The target is an MmcQ/YjbR family DNA-binding protein from Amycolatopsis.

Target sequence: MLEPAEVRRIAMALPEVTEAGEGTTPCFQVRRRTFAALVADGTRAHLHLKEADVRAAVEEDPAVFSGQIRQRRLLLEVDLATVDPELFRGLTERAWAWRAPRRLADAGGR

Starting antibody Fv, with heavy and light chains each numbered sequentially: VH: QVQLVQSGAEVRKPGASVKVSCKASGDIFKVRTVSWVRQAPGQGLEWMGSIIPYFGITAYAQKFQGRVTITADESTSTAYMELSSLRSEDTAIYYCARSKKLPGAFDSWGKGTLVTVSS VL: DIQMTQSPSTLSASIGDRVTITCRASEGISNYLAWYQQKPGKAPKLLIYKASTLQSGAPSRFSGSGSGTDFTLTISSLQPDDFATYYCQQYYRSPLTFGGGTKLEIK

Modelled complex:
Amino acid sequence: MLEPAEVRRIAMALPEVTEAGEGTTPCFQVRRRTFAALVADGTRAHLHLKEADVRAAVEEDPAVFSGQIRQRRLLLEVDLATVDPELFRGLTERAWAWRAPRRLADAGGR
Amino acid sequence: QVQLVQSGAEVRKPGASVKVSCKASGDIFKVRTVSWVRQAPGQGLEWMGSIIPYFGITAYAQKFQGRVTITADESTSTAYMELSSLRSEDTAIYYCARSKKLPGAFDSWGKGTLVTVSS
Amino acid sequence: DIQMTQSPSTLSASIGDRVTITCRASEGISNYLAWYQQKPGKAPKLLIYKASTLQSGAPSRFSGSGSGTDFTLTISSLQPDDFATYYCQQYYRSPLTFGGGTKLEIK
């Protein structure tokens, strides 16, 4: 459902987002903190969300969402072929808000 | 089995707003999408938008963008749909519906709320 | 937006008949299609999802087929309770869209 270019557009539309990537796996950062990344050659994405949010998403649709452990953190892995684009946009915004400095996140809304 | 209980019928004048409620039974309200679908007299079904209550994530049909607001109160298991700047063509039955999956086929429906907009 | 075209708009049939209703999507939707039954004054009721999966509690005389753009709802032997309006609906992507409906009437 979502192409890598659409994932990039969603992430880059958020305040103060930069794209970083070495090799083939671009990631999206706010003030040098990663909140989203493309993985598996652009077929999946990782979203940096609170543990409770990861569990809620997996409960909502375990066929689309799974939890992944990276560097001792639970991340949300998303199957881009099957995810609802509006849900993905909302979760990406939530990931950005969690990783952004508090002042920036408060100024940008919820 | 989920039951969706909707608020009662409403009558409004053009230009007013209306807010319809949809209360779900059970704990699954938090993570399942609640959608709003309307049906004008003698016409088909039209999706208006949806919310995922836990995340507060909404989606709206372009036709209603700017006029519809969908909200949820997780503590009361209730979703709301507010439609503003009402016109006579907004006269319809407004259903809330739930799906097992996103995006979803709607396997639970409220009984509908008739909203009449008359000049 | 994905437009759903349903045909026929009205269908007259007798008890015991085999009835087919068709639905065409304006673009490929894989198998993300649902069928609903609606009786006057009542909310729609899900019959079939994923194009061919019968919803729990729906009568086994209902079946669905198709994928991509062309879909069919079949009632193998029409019963009195089946006179209603039927809608298809795609849930491949937002906005979710419904067909215009097929009113199934007694002949």

All structures and binding effects described here are computed, and would need experiments to confirm them.

## Trial 1: heavy T33I+A59R

Heavy T33 in CDR-H1 grazes target E60, and heavy A59 in CDR-H2 grazes target E86. With T33I+A59R, predicted binding is weaker than for the starting design, which is retained. The variant has no reliable pose. Larger side chains may crowd these sites, but neither substitution can be singled out.

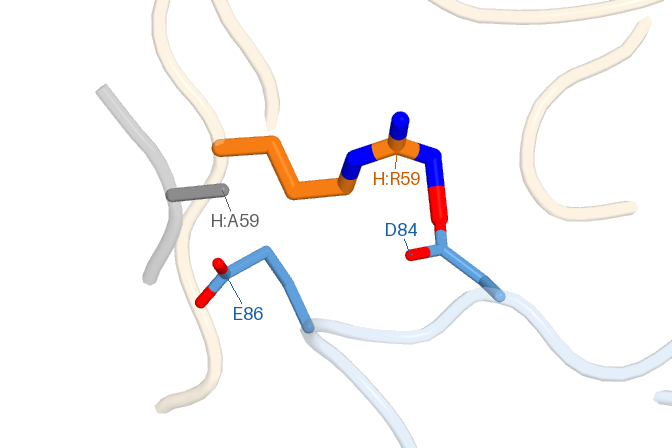
Heavy A59R near target D84 and E86, with the old side chain gray, the new one orange and target residues blue. Each close-up shows one of several predicted models, with close polar atoms joined by dashes; the text follows the consensus of the predictions, so the two can differ.

## Trial 2: heavy I57L and light Y92G+R93L

Heavy I57 in CDR-H2 lies against target L87, G90 and L91, while light Y92 and R93 in CDR-L3 just reach target M1. The combination comes out behind in the prediction and is dropped. Its contacts are uncertain: leucine may fit the helix less well than isoleucine, or glycine may loosen CDR-L3.

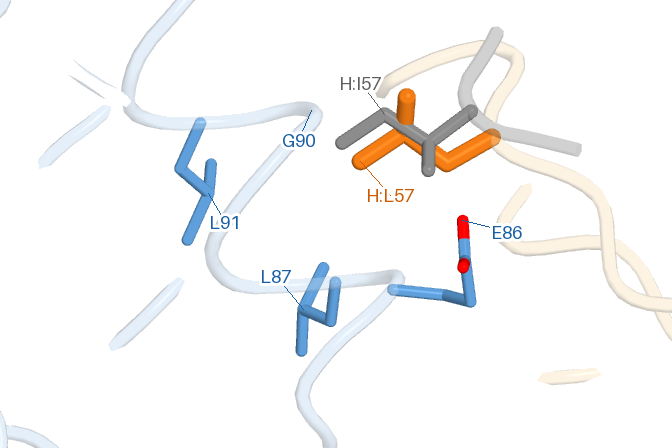
Heavy I57L with target E86, L87, G90 and L91.

## Trial 3: heavy I52V

This substitution removes one carbon from a CDR-H2 side chain that rests on target L87. Predicted affinity increases, and I52V is carried forward. Valine only brushes L87, so added contact does not explain the gain. Perhaps the smaller, still beta-branched residue lets its neighbours settle more comfortably.

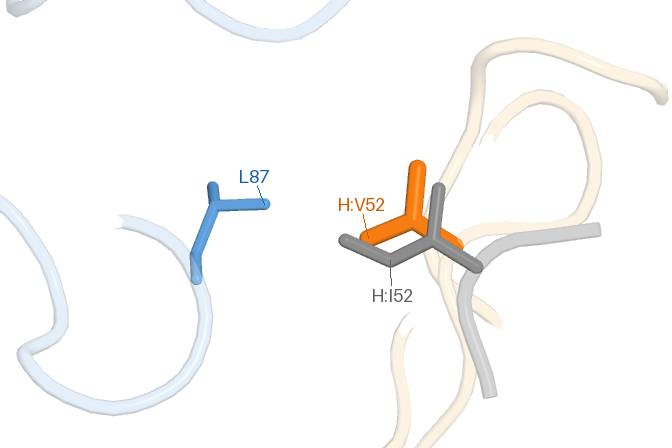
Heavy I52V beside target L87.

## Trial 4: heavy F55L

Heavy F55 in CDR-H2 spans two helical stretches of the target, touching D53, A56 and A57 in one and L91 and R94 in the other. Leucine is predicted to impair binding severely, so phenylalanine stays. No dependable pose emerges. The broad aromatic ring probably fills a space that leucine, although hydrophobic, cannot.

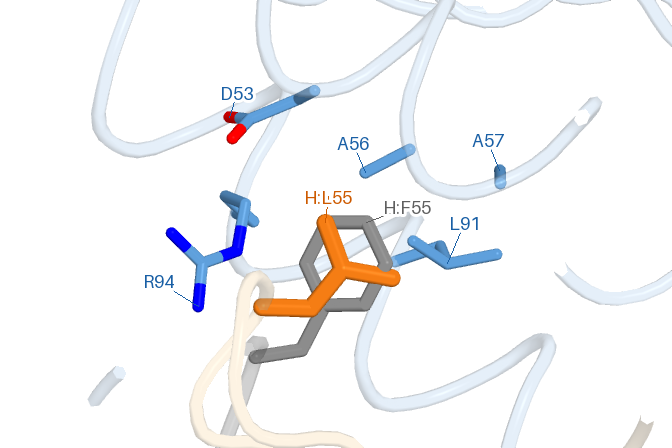
Heavy F55L among target D53, A56, A57, L91 and R94.

## Trial 5: heavy V31P

Proline replaces a CDR-H1 valine that contacts target A56 and E59. The variant comes out ahead in the prediction and becomes the best design so far. Heavy P31 keeps only the E59 contact, suggesting that the benefit lies in restraining the loop backbone.

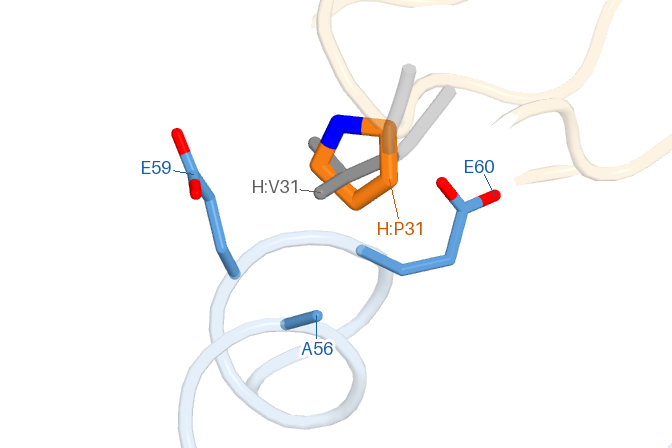
Heavy V31P with target A56, E59 and E60.

## Trial 6: heavy L102P

Heavy L102 in CDR-H3 touches target E60 in the starting design but has no consistent partner in the best design so far. Predicted binding is essentially unchanged by L102P, and the variant is set aside. Proline makes no lasting contact either, which may explain the tolerance.

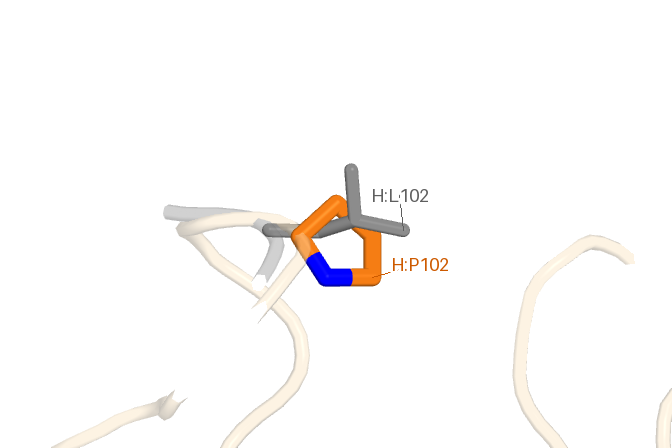
Heavy L102P, with no target residue near enough to draw.

## Trial 7: heavy I28F+L102P+P103R

None of the replaced residues, heavy I28 in CDR-H1 and L102 and P103 in CDR-H3, steadily engages the target at this stage. Predicted binding is stronger, and all three substitutions are kept.

Heavy P102 now sits against target E60 and L87, and heavy R103 touches target T82 and hydrogen-bonds to its backbone. Heavy F28 finds no partner. Arginine plausibly supplies the reach to the target loop while proline shapes CDR-H3. Since L102P alone is neutral, the gain appears to need at least one of its companions.

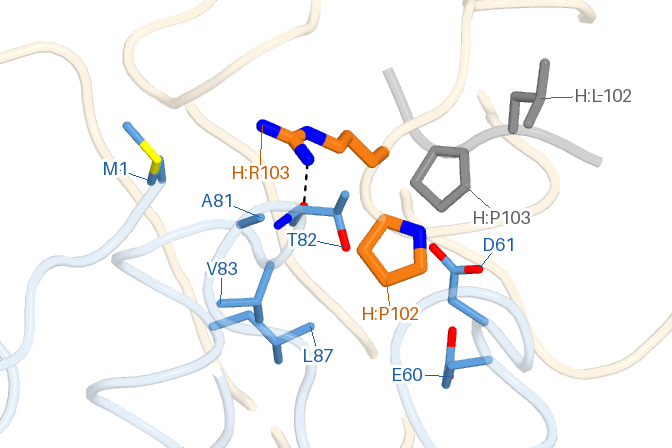
Heavy L102P+P103R with target M1, E60, D61, A81, T82, V83 and L87, the old binder overlaid on the new pose.

## Trial 8: heavy Y54F and light T53I+S94V

Heavy Y54 in CDR-H2 hydrogen-bonds to target D53 and leans on D53 and A56. Light S94 in CDR-L3 hydrogen-bonds to target D84 through both side chain and backbone, whereas light T53 in CDR-L2 has no regular contact. Predicted affinity decreases sharply, and the set is discarded. The variant cannot be placed with confidence. Removing hydroxyls that serve target aspartates is a likely cost, though the individual effects are unresolved.

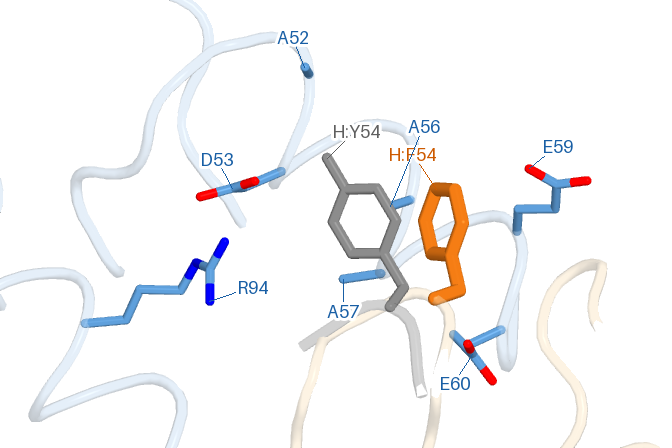
Heavy Y54F overlaid on the earlier design's pose, with target A52, D53, A56, A57, E59, E60 and R94.

## Trial 9: heavy T33N+I57P+R103K

Each heavy CDR changes here. Heavy T33 skims target E60, heavy I57 covers target L87, G90 and L91, and heavy R103 bonds to the backbone of target T82. The variant comes out far behind in the prediction and is not kept. Without a trustworthy pose the cause is open, but proline could both distort CDR-H2 and shrink its hydrophobic surface.

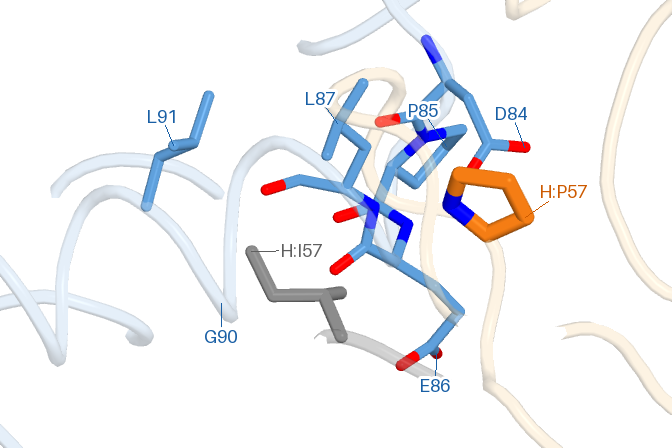
Heavy I57P overlaid on the earlier design's pose, with target D84, P85, E86, L87, G90 and L91.

## Trial 10: heavy V52P

In the best design so far, heavy V52 in CDR-H2 rests against target E60. Predicted binding is much weaker with proline, and valine remains. The new contacts cannot be assigned. Although trimming isoleucine to valine is favorable here, proline also removes the backbone NH and restricts geometry, which may displace nearby heavy Y54 and F55.

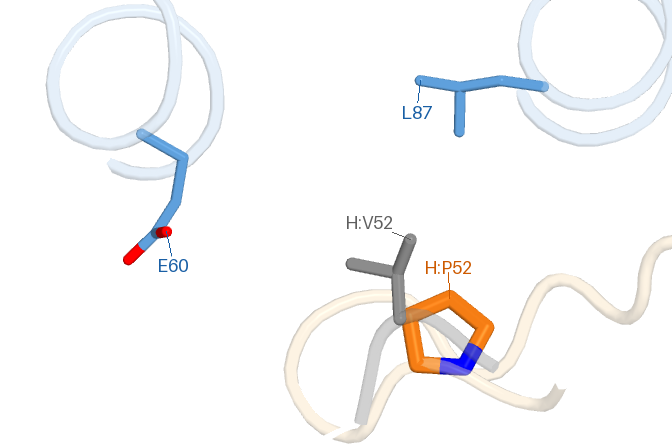
Heavy V52P with target E60 and L87.

## Trial 11: heavy F29Y and light Q55E

Neither heavy F29 in CDR-H1 nor light Q55 in CDR-L2 holds a stable target contact. Together the substitutions are predicted to improve binding, and both are carried forward. The new residues also lack partners, but heavy R103 gains a hydrogen bond to the backbone of target V83 and contact with V83 and D84. An indirect adjustment of the loops is plausible, and either substitution could be responsible.

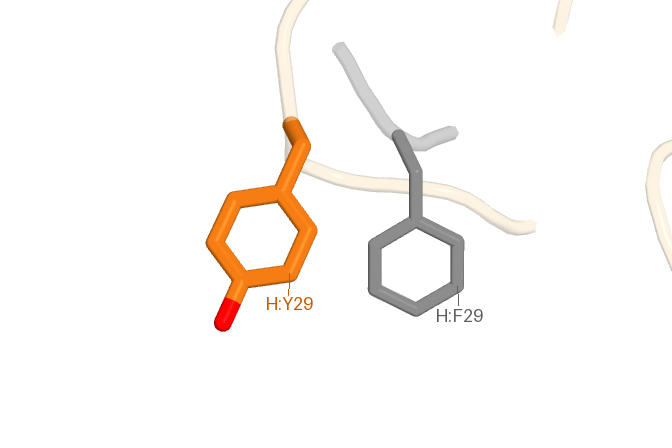
Heavy F29Y, with no target residue within drawing distance.

## Trial 12: light Y91D

Aspartate replaces a CDR-L3 tyrosine that has no persistent contact with the target. Predicted affinity decreases greatly, so tyrosine is retained.

Light D91 also lacks a target partner, but the heavy chain's contacts shift. Heavy T33 gains hydrogen bonds to target E60, and heavy P102 trades target E60 for P62. Heavy K101 leaves target D61, and the backbone of heavy F55 loses its hydrogen bond to target R94. The tyrosine may support the binding loops from within, a role poorly suited to a small charged residue.

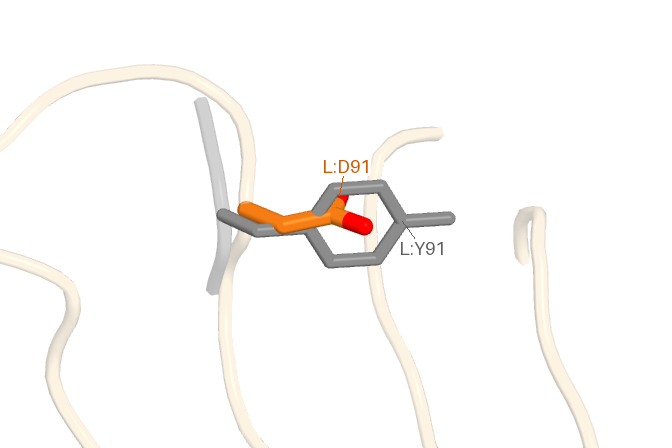
Light Y91D, the old binder overlaid on the new pose, with no target residue near enough to draw.

## Trial 13: heavy A105E and light Y91D+R93K

Heavy A105 in CDR-H3 and light Y91 and R93 in CDR-L3 all lack sustained target contacts. This combination is predicted to impair binding and is dropped.

The replacements likewise find no partners. Heavy T33 again hydrogen-bonds to target E60, and heavy P102 gains target D61. However, heavy F55 loses its backbone bond to target R94, and heavy R103 releases target V83. The setback is milder than with Y91D alone, so the other substitutions may partly compensate, though the contacts do not show how.

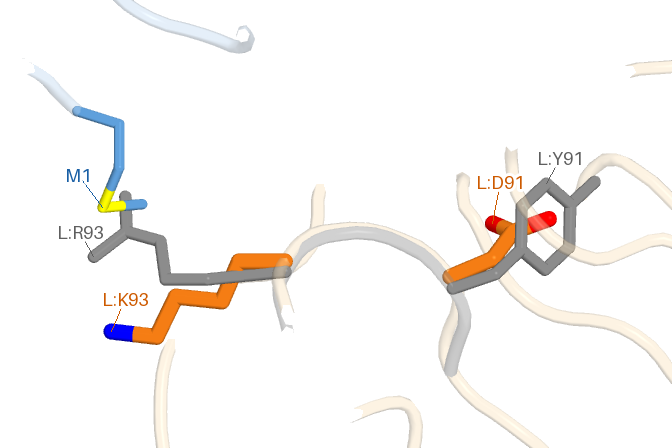
Light Y91D+R93K with target M1, the old binder overlaid on the new pose.

## Trial 14: heavy R103E and light Y32D+Y91D

Heavy R103 hydrogen-bonds to the backbone of target T82 and V83 and lies along V83 and D84. Light Y32 in CDR-L1 grazes target T82, and light Y91 has no regular partner. Predicted binding is far weaker, and the best design so far stands. No clear pose results. Added carboxylates may be repelled near target D84, and glutamate cannot donate arginine's hydrogen bonds, but Y91D alone already carries a large penalty.

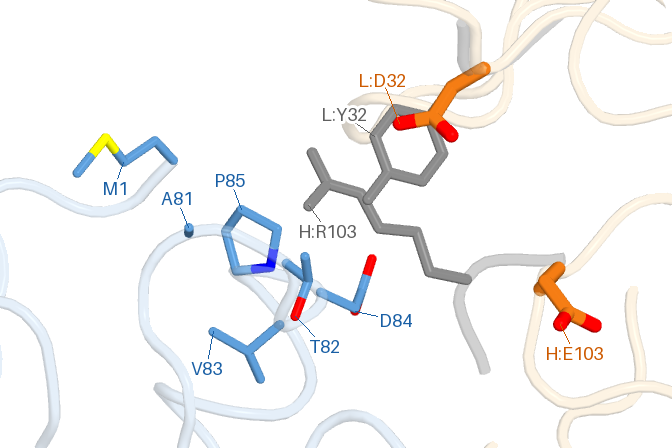
Heavy R103E and light Y32D overlaid on the earlier design's pose, with target M1, A81, T82, V83, D84 and P85.

## Trial 15: heavy S99G

Heavy S99, at the start of CDR-H3, makes no consistent target contact. The glycine variant comes out far behind in the prediction and is discarded.

Heavy G99 has no partner either. Heavy R103 gains a salt bridge to target D61, and heavy T33 hydrogen-bonds to target E60. Meanwhile, heavy F55 loses its backbone bond to target R94, and heavy K101 and P102 lose target D61 and L87, respectively. Glycine's flexibility may let CDR-H3 slip into a less favorable arrangement.

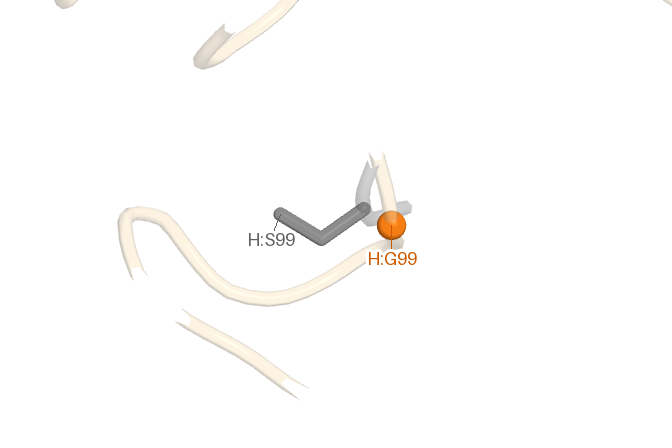
Heavy S99G, the old binder overlaid on the new pose, with no target residue within drawing distance.

## The resulting design

The overall best is the design from trial 11, carrying heavy I28F+F29Y+V31P+I52V+L102P+P103R and light Q55E. Its predicted binding is much stronger than that of the starting design, and its interface is modelled with confidence.

Final sequence: VH: QVQLVQSGAEVRKPGASVKVSCKASGDFYKPRTVSWVRQAPGQGLEWMGSIVPYFGITAYAQKFQGRVTITADESTSTAYMELSSLRSEDTAIYYCARSKKPRGAFDSWGKGTLVTVSS VL: DIQMTQSPSTLSASIGDRVTITCRASEGISNYLAWYQQKPGKAPKLLIYKASTLESGAPSRFSGSGSGTDFTLTISSLQPDDFATYYCQQYYRSPLTFGGGTKLEIK

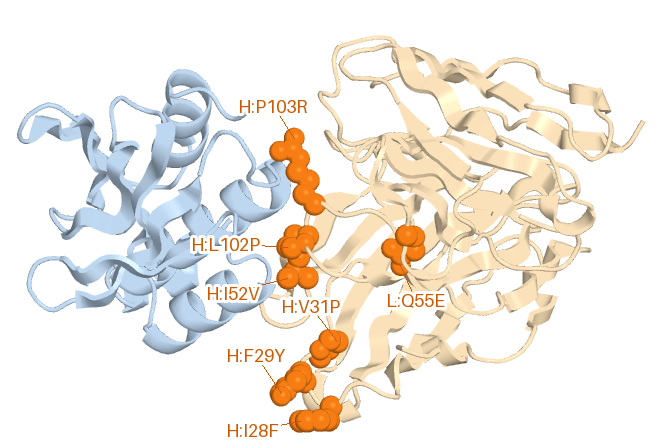
The final complex, with the target pale blue, the binder pale orange and side chains that differ from the start as orange spheres.

## What this target wants from a binder

The predictions favor a hydrophobic CDR-H2 laid across the target helices. The clearest preference is an aromatic ring at heavy 55, against target A56, A57 and L91. Small, branched heavy V52 is preferred to isoleucine or proline. Heavy I57 on target L87, G90 and L91, and the heavy Y54 hydroxyl at target D53, also appear worth keeping, although that evidence comes from combined substitutions.

In CDR-H3, the favored design places heavy K101 at target D61, rigid heavy P102 against target E60 and L87, and a long hydrogen-bond donor, heavy R103, at the backbone of target T82 and V83. Heavy K30, heavy A59 and light Y92 complete the interface at target E59, E86 and M1, respectively.

The predictions also favor heavy P31, heavy S99 and light Y91, which probably support loop shape. They disfavor proline at heavy 52, leucine at heavy 55, glycine at heavy 99 and aspartate at light 91. More tentatively, they argue against removing hydroxyls that meet target aspartates or clustering acidic residues near target D84. New polar contacts are no guarantee of stronger predicted binding when established contacts are lost alongside them.